Designing a helical minibinder against CopC

CopC is a bacterial copper resistance protein. The site in question centres on a short helix with an exposed leucine and phenylalanine, flanked by strands and loops that carry valines and several charged side chains. The binder is a bundle of three helices, 91 residues long. Nothing here comes from a binding experiment: every structure and every effect is computed.

Target sequence: MKFRIVTGIILLIACAPVKTWAHAFPDHSEPTVGSTLRESPKIVKIWFDSYLESLFSSIEVFDQNQTRIDKKDGQVNEADPTLLSVNLPRLSPGLYTVRWVVVSRDGHKTEGDFKFRIEKP

Starting binder: SELEEMREELLEALKKADPSDPETWSEFLSKMREFIAAYKELRREVGEEIEETEDEEERRRLEELAAKIDRLIRRMEKLYEHYLQEARRHQ

Predicted structure:
Amino acid sequence: MKFRIVTGIILLIACAPVKTWAHAFPDHSEPTVGSTLRESPKIVKIWFDSYLESLFSSIEVFDQNQTRIDKKDGQVNEADPTLLSVNLPRLSPGLYTVRWVVVSRDGHKTEGDFKFRIEKP
Amino acid sequence: SELEEMREELLEALKKADPSDPETWSEFLSKMREFIAAYKELRREVGEEIEETEDEEERRRLEELAAKIDRLIRRMEKLYEHYLQEARRHQ
Repeated sequence: MKFRIVTGIILLIACAPVKTWAHAFPDHSEPTVGSTLRESPKIVKIWFDSYLESLFSSIEVFDQNQTRIDKKDGQVNEADPTLLSVNLPRLSPGLYTVRWVVVSRDGHKTEGDFKFRIEKP
Repeated sequence: SELEEMREELLEALKKADPSDPETWSEFLSKMREFIAAYKELRREVGEEIEETEDEEERRRLEELAAKIDRLIRRMEKLYEHYLQEARRHQ
């Protein structure tokens, strides 16, 4: 568990226990954080521990020269609003950085990054 | 499209936005307000199309679209109000 907020604005007047809500943080990803892959992945997927606001969430992938190389089609999955993904072209061996900025449905902005490596044949 | 361009501008403003920095926060809120207004205009246009459409199946699809847009607008308006309160807490 990465972060908890006890109440939202709408719930401030409630006397009953409220569910904690938290900033959205990654639960797991494909590629896995820090992994080394033998083949170029076609997509980056990140599952968050909270629902995302799709219109306010983004994901980008950069090579070692800080050049953006993803297909610029990052999206939150309609059937699973915890899933943020972006498609990739065929990538050369090297180190890549995934950068993400998301807003949870309770309005909290979070951001982060992780790396993966594509191995030389 | 114009909506997609507005979204990109909104996201760029969001990346820079800091509730304790009134200039960046005001810029973000301004972009968000414009974005919501654009969605409201889209909703109005869909409503006009529904009135003009004679085919029952096409009208049903348009009504489903209108309902989706309504939900998005409501969520964005609630989020906008939340962000206004964030600004006041840092004033």

In the starting model, binder L10, L11, L14, M32, F35, M76 and L79 surround target L55 and F56. Farther out, binder K15, K68 and R75 form salt bridges with target E60, E78 and E53 respectively, and binder Y83 hydrogen bonds to the backbone of target G107. Each step modifies the parent, meaning the best design so far, and is judged against it.

The first step, L14N/K78R, is predicted to be very harmful. In helix 1 of the parent, L14 rests on target F56 and K109, while binder K78, in helix 3, has no lasting contact. The variant cannot be placed reliably on the target. Putting a short amide where leucine covered an aromatic ring is the likelier cause, though the two replacements are not separated.

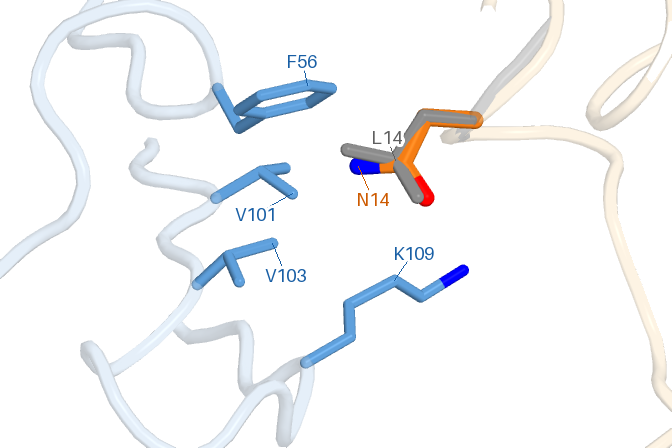
L14N overlaid on the parent's pose, with the old side chain gray, the new one orange, and target F56, V101, V103 and K109 blue. Only one of the repeated predictions is pictured each time, with dashes for its possible hydrogen bonds; a bond that most other predictions lack is treated as absent in the text.

R7Q/R71Y is predicted to strengthen binding greatly, and becomes the parent. R7, in helix 1, hydrogen bonded to the backbone of target S54, L55 and S57; glutamine keeps only the bond to L55. In helix 3, Y71 grazes target R105, where R71 had no steady partner. Binder L11 and Y39 gain packing on target S57 and L55 respectively, and binder R75 bonds to the R105 backbone, while binder L79 leaves target G107. Shedding two positive charges may let the helices settle better, but neither replacement can claim the gain alone.

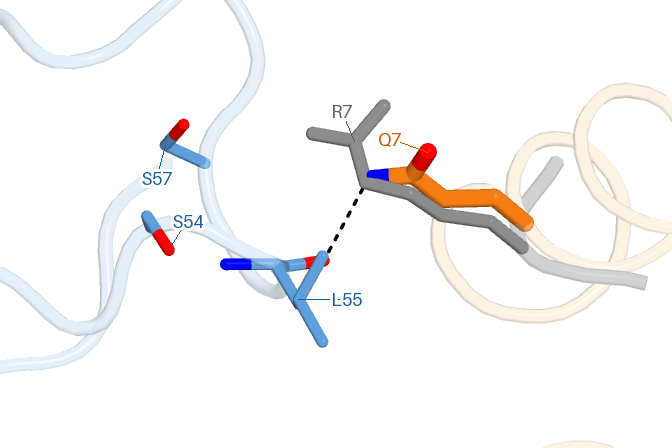
R7Q beside target S54, L55 and S57.

With L11Q/M76L, the design is much less likely to bind, by the model. Position 11, in helix 1, trades packing on target F56 and S57 for a hydrogen bond to the L55 backbone. In helix 3, leucine at 76 reaches only F56, where methionine also reached L55. Binder Y39 loses L55 as well, and Q7 swaps its bond there for packing. Thinner cover over the two hydrophobic target residues may explain the drop.

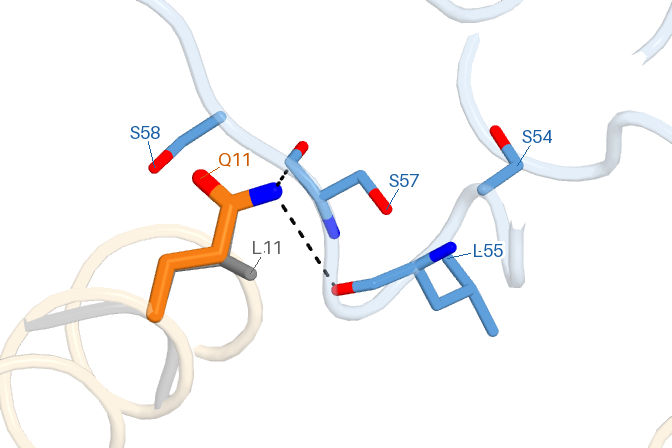
L11Q near target S54, L55, S57 and S58, with the old binder overlaid on the new pose.

L11Q/E23A/W25F also underperforms by a wide margin in silico. Q11 again gives up the leucine's packing, this time bonding to the backbone of target S57. Binder positions 23 and 25, in helix 2, stay clear of the target before and after. Any cost from them would be indirect, perhaps through the bundle's own packing.

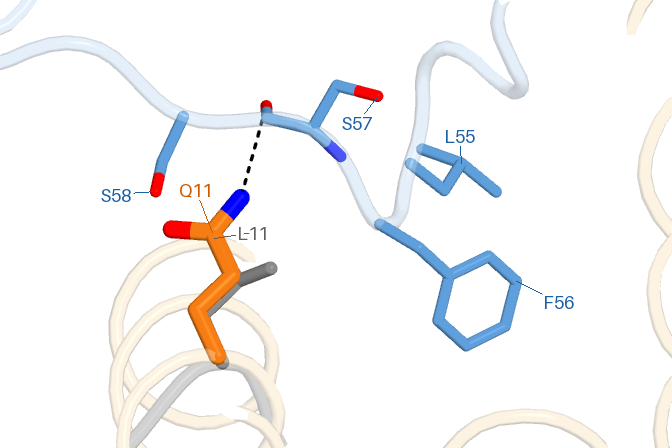
L11Q among target L55, F56, S57 and S58.

M76Y on its own is predicted to weaken binding sharply. Tyrosine still contacts target L55 and F56, but the binder shifts. Binder L72 loses L55, L79 loses target E53, and R75 loses its bond to the target R105 backbone. The rigid ring seems too bulky for a space that flexible methionine fills comfortably.

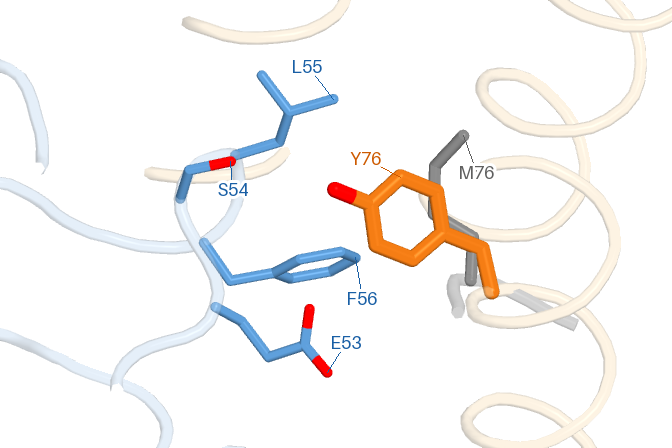
M76Y against target E53, S54, L55 and F56.

M32Q/M76L/K78Y is predicted to do substantial harm. Q32, in helix 2, lies on target F56 as methionine did, L76 keeps both L55 and F56, and binder Y78 gains only a glancing contact with target R105. These contacts do not explain the loss.

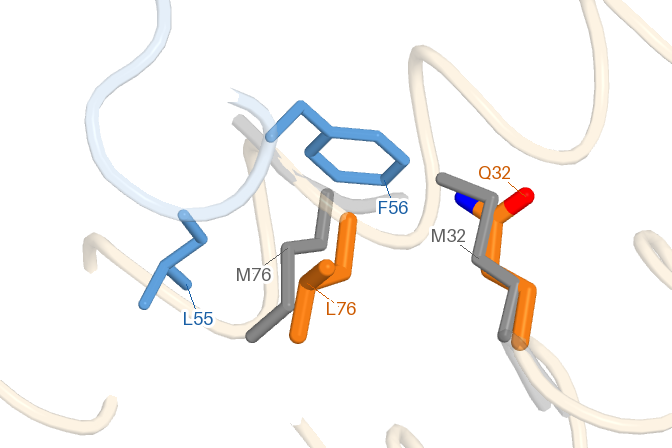
M76L and M32Q around target L55 and F56.

The model makes L11M/F28Y/Y71W far less likely to bind. In the parent, L11 and the helix 2 residue F28 both lie against target F56, and Y71 just reaches target R105. No dependable pose remains. A longer chain at 11, an added hydroxyl at 28 or a larger ring at 71 could each crowd the fit.

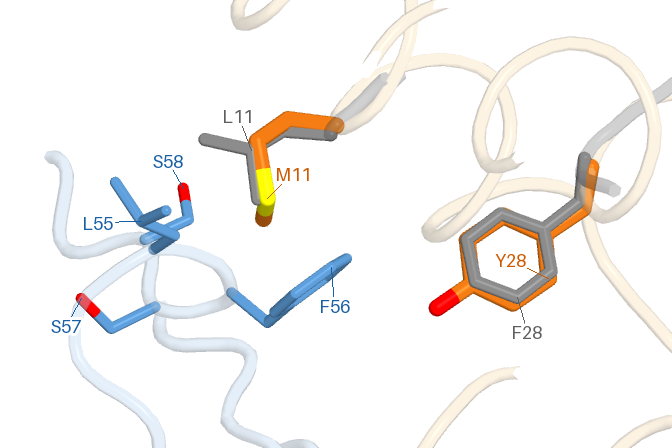
L11M and F28Y near target L55, F56, S57 and S58.

L72Y/R75F/Y83N underperforms severely in silico. All three sit in helix 3, where L72 covered target L55, R75 engaged target E53 and the R105 backbone, and Y83 lay on and bonded to target G107. The variant has no settled position. Phenylalanine cannot supply arginine's salt bridge and asparagine lacks tyrosine's reach, so there are several plausible causes.

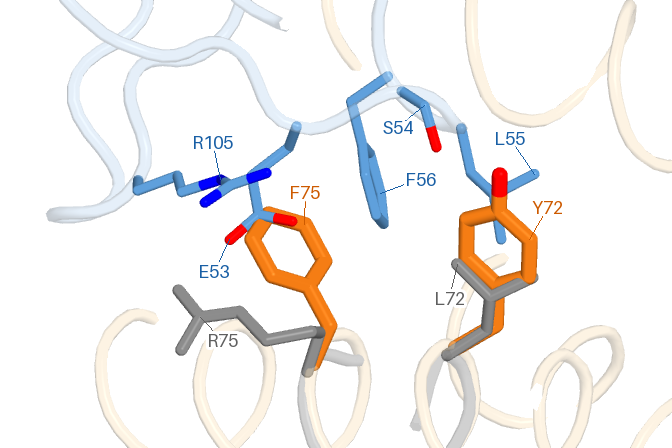
R75F and L72Y overlaid on the parent's pose, with target E53, S54, L55, F56 and R105.

L11Q alone is predicted to be harmful, though less so than in the earlier combinations. The amide hydrogen bonds to the backbone of both target L55 and S57, but the leucine's packing on F56 and S57 is gone, and binder L14 loses target V103. In this parent, the new bonds apparently do not repay the lost nonpolar contact.

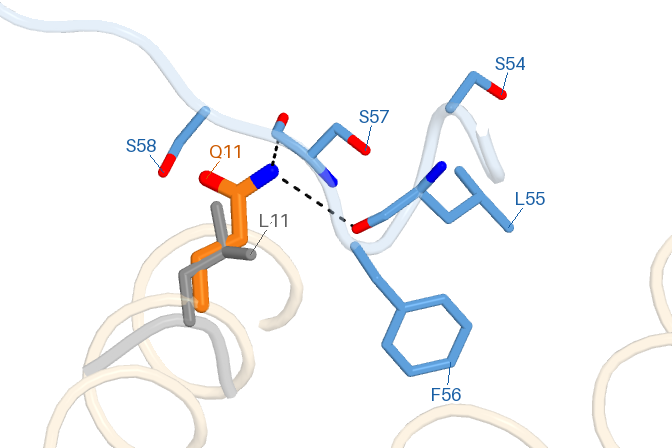
L11Q beside target S54, L55, F56, S57 and S58.

L11Q/M32Q/E64A outperforms the parent in silico, and all three replacements are carried forward. Q11 makes the same two backbone bonds, but now also packs on target F56 and S58, and binder Q7 gains packing on target L55. Q32 stays on F56, and position 64, in helix 3, is off the interface either way. Since L11Q alone was unfavorable, M32Q, E64A or both must tip the balance, perhaps by letting Q11 pack and bond at once.

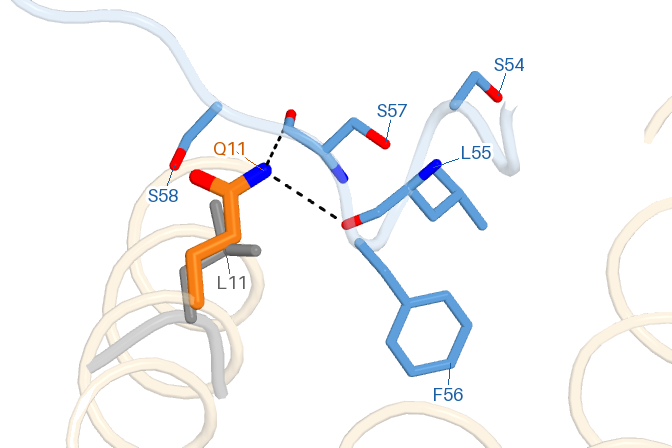
L11Q with target S54, L55, F56, S57 and S58 around it.

Y71L/R75Y/H82Y is predicted to weaken binding greatly. In the parent's helix 3, Y71 and H82 only brush the target, at R105 and at D106 and G107 respectively, whereas R75 holds a salt bridge and a backbone hydrogen bond. The model finds no reliable placement. Suspicion falls on losing R75, as in the earlier aromatic replacement there, but neither step isolates it.

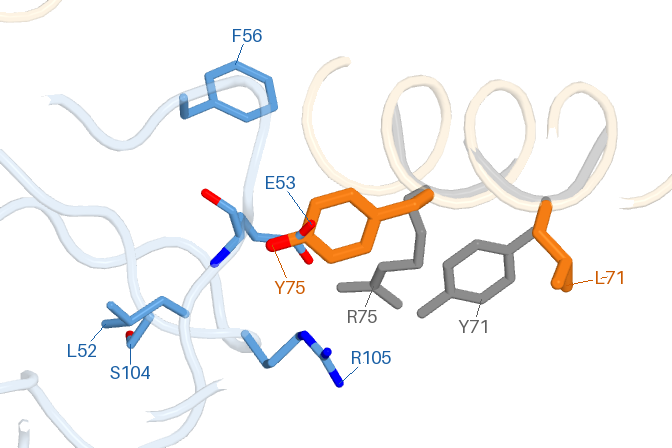
R75Y and Y71L overlaid on the parent's pose, with target L52, E53, F56, S104 and R105.

L14I/F28Y leaves the design much less likely to bind, by the model. L14 spanned target F56, V101 and K109, and F28 met F56; the variant's pose is too uncertain to read. Isoleucine branches closer to the backbone and may fit poorly despite being equally nonpolar, or tyrosine may bury an unpaired hydroxyl. Both replacements affect the shell around F56.

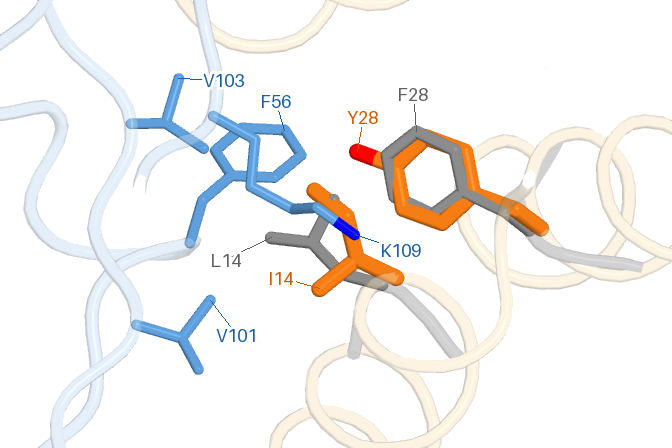
L14I and F28Y overlaid on the parent's pose, with target F56, V101, V103 and K109.

M76L by itself is predicted to be harmless but no improvement, so the parent keeps methionine. Leucine retains target L55 and F56, and binder Y83 picks up F56. Position 76 thus seems to accept an aliphatic side chain of similar size. The earlier losses involving M76L may have come from its companions or from the different parent.

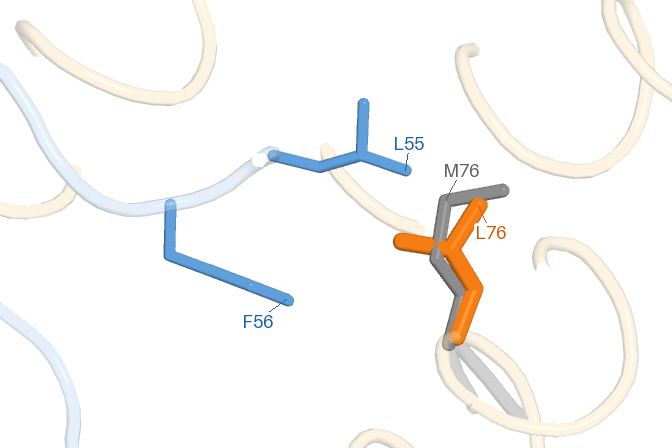
M76L against target L55 and F56.

The single replacement L79Q is predicted to be highly harmful. L79, in helix 3, packed on target E53 and F56, and with glutamine the binder has no well-defined pose. An amide is accommodated beside F56 at binder positions 11 and 32, but here it probably lacks a partner to offset burial.

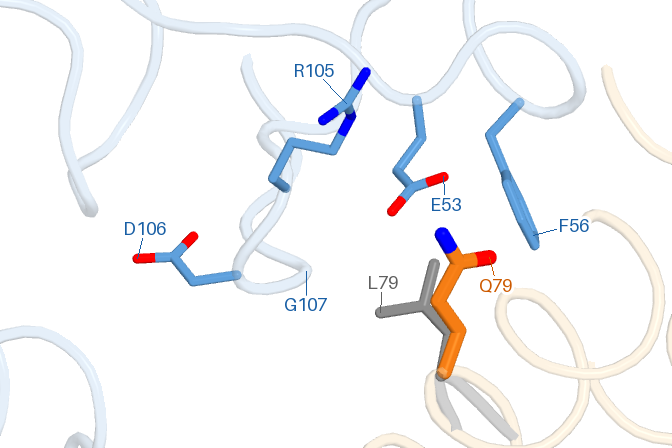
L79Q overlaid on the parent's pose, with target E53, F56, R105, D106 and G107.

F35L is predicted to be helpful, and this variant takes over as parent. F35, in helix 2, pressed on target L55, whereas leucine hardly reaches it, and binder Q7 loses its bond to the L55 backbone. The contacts alone do not account for the gain; a smaller side chain may relieve crowding around L55 or within the bundle.

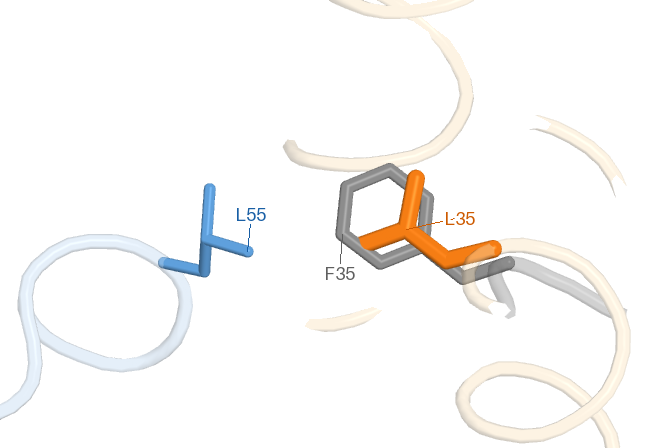
F35L beside target L55.

Q11E/Y39R badly underperforms in silico. Q11 bonded to the backbone of target L55 and S57, while Y39, in helix 2, covered L55. No trustworthy pose survives. Glutamate has glutamine's shape but cannot donate hydrogen bonds to backbone carbonyls, and arginine brings charge against a hydrophobic side chain. Either could be responsible.

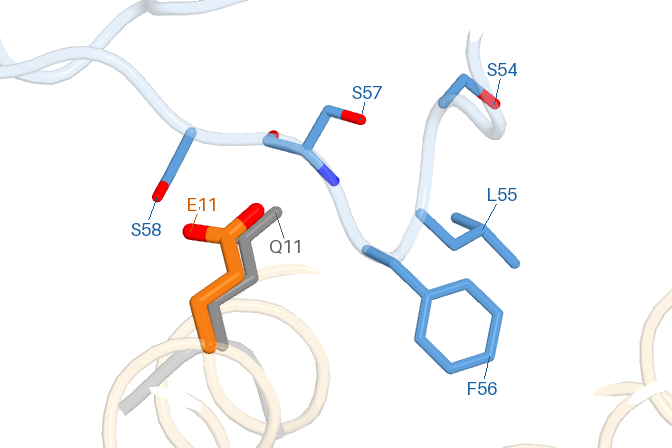
Q11E overlaid on the parent's pose, with target S54, L55, F56, S57 and S58.

Q7N is predicted to weaken binding markedly. Glutamine packed on target L55, and asparagine, one methylene shorter, scarcely touches it. Binder L14 gains target V103 and the K15 backbone bonds to target K109, without making up the loss. With the amide unchanged, reach seems to be what is missing.

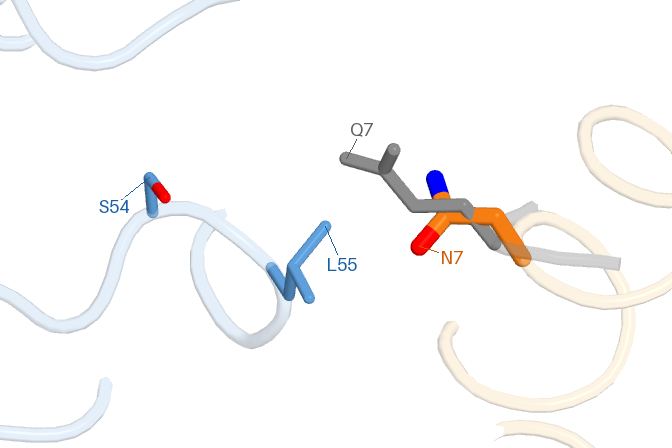
Q7N beside target S54 and L55.

Q7R/Y71E/L84E is less likely to bind, by the model, and the parent stands. R7 packs on target L55 without recovering its original backbone bonds. E71 loses the light contact with target R105, and position 84, in helix 3, remains away from the target. Binder Y83 gains target F56, and R75 exchanges its bond to the R105 backbone for packing. The result fits the earlier gain from R7Q/R71Y, but again leaves the positions unseparated.

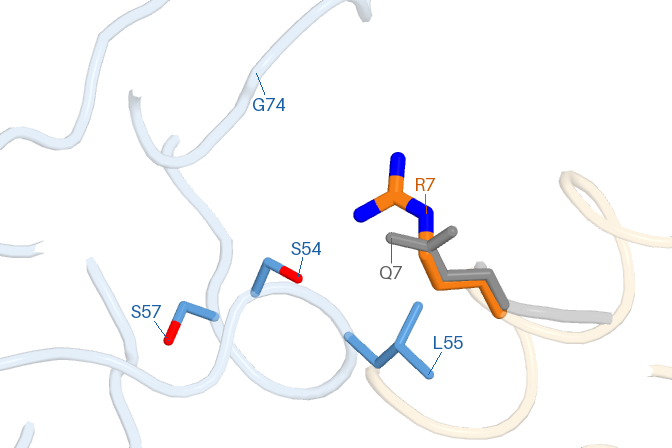
Q7R near target S54, L55, S57 and G74.

The best design overall carries R7Q/L11Q/M32Q/F35L/E64A/R71Y. Its interface is modelled with confidence, and it is predicted to be far more likely to bind than the starting design.

Final binder: SELEEMQEELQEALKKADPSDPETWSEFLSKQRELIAAYKELRREVGEEIEETEDEEERRRLEALAAKIDYLIRRMEKLYEHYLQEARRHQ

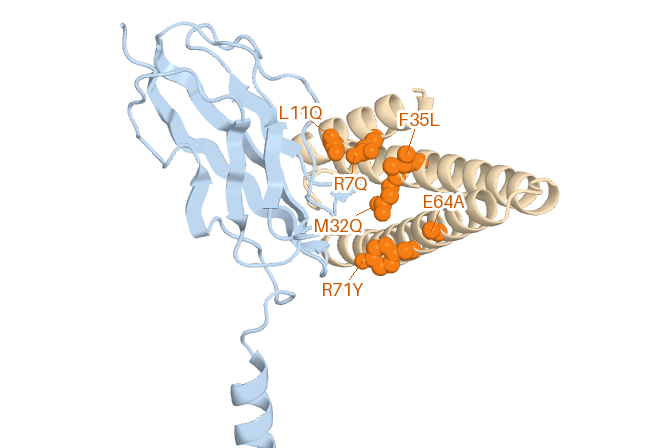
The final complex, with the target pale blue, the binder pale orange and the side chains that differ from the start as orange spheres.

The predictions favor a close, mostly nonpolar shell around target L55 and F56. Binder L10, L14, F28, M76 and L79 surround F56, while Y39, L72 and M76 cover L55. Within that shell, they favor leucine over glutamine at 79, methionine or leucine over tyrosine at 76, and leucine over phenylalanine at 35. Keeping L14 and F28 also looks prudent, though they were changed only in combinations.

Polar side chains are favored where their length and partners suit them: glutamine rather than asparagine at binder position 7, and glutamine at 11 bonding to the target L55 and S57 backbone, the latter only alongside M32Q/E64A. At the rim, the best model keeps salt bridges from binder K15, K68 and R75 to target E60, E78 and E53, with binder Y83 on target G107 and Y71 retained. The predictions argue against extra bulk at 76, an amide at 79 and a shorter chain at 7, and, less directly, against removing R75 or putting charge at 11 and 39.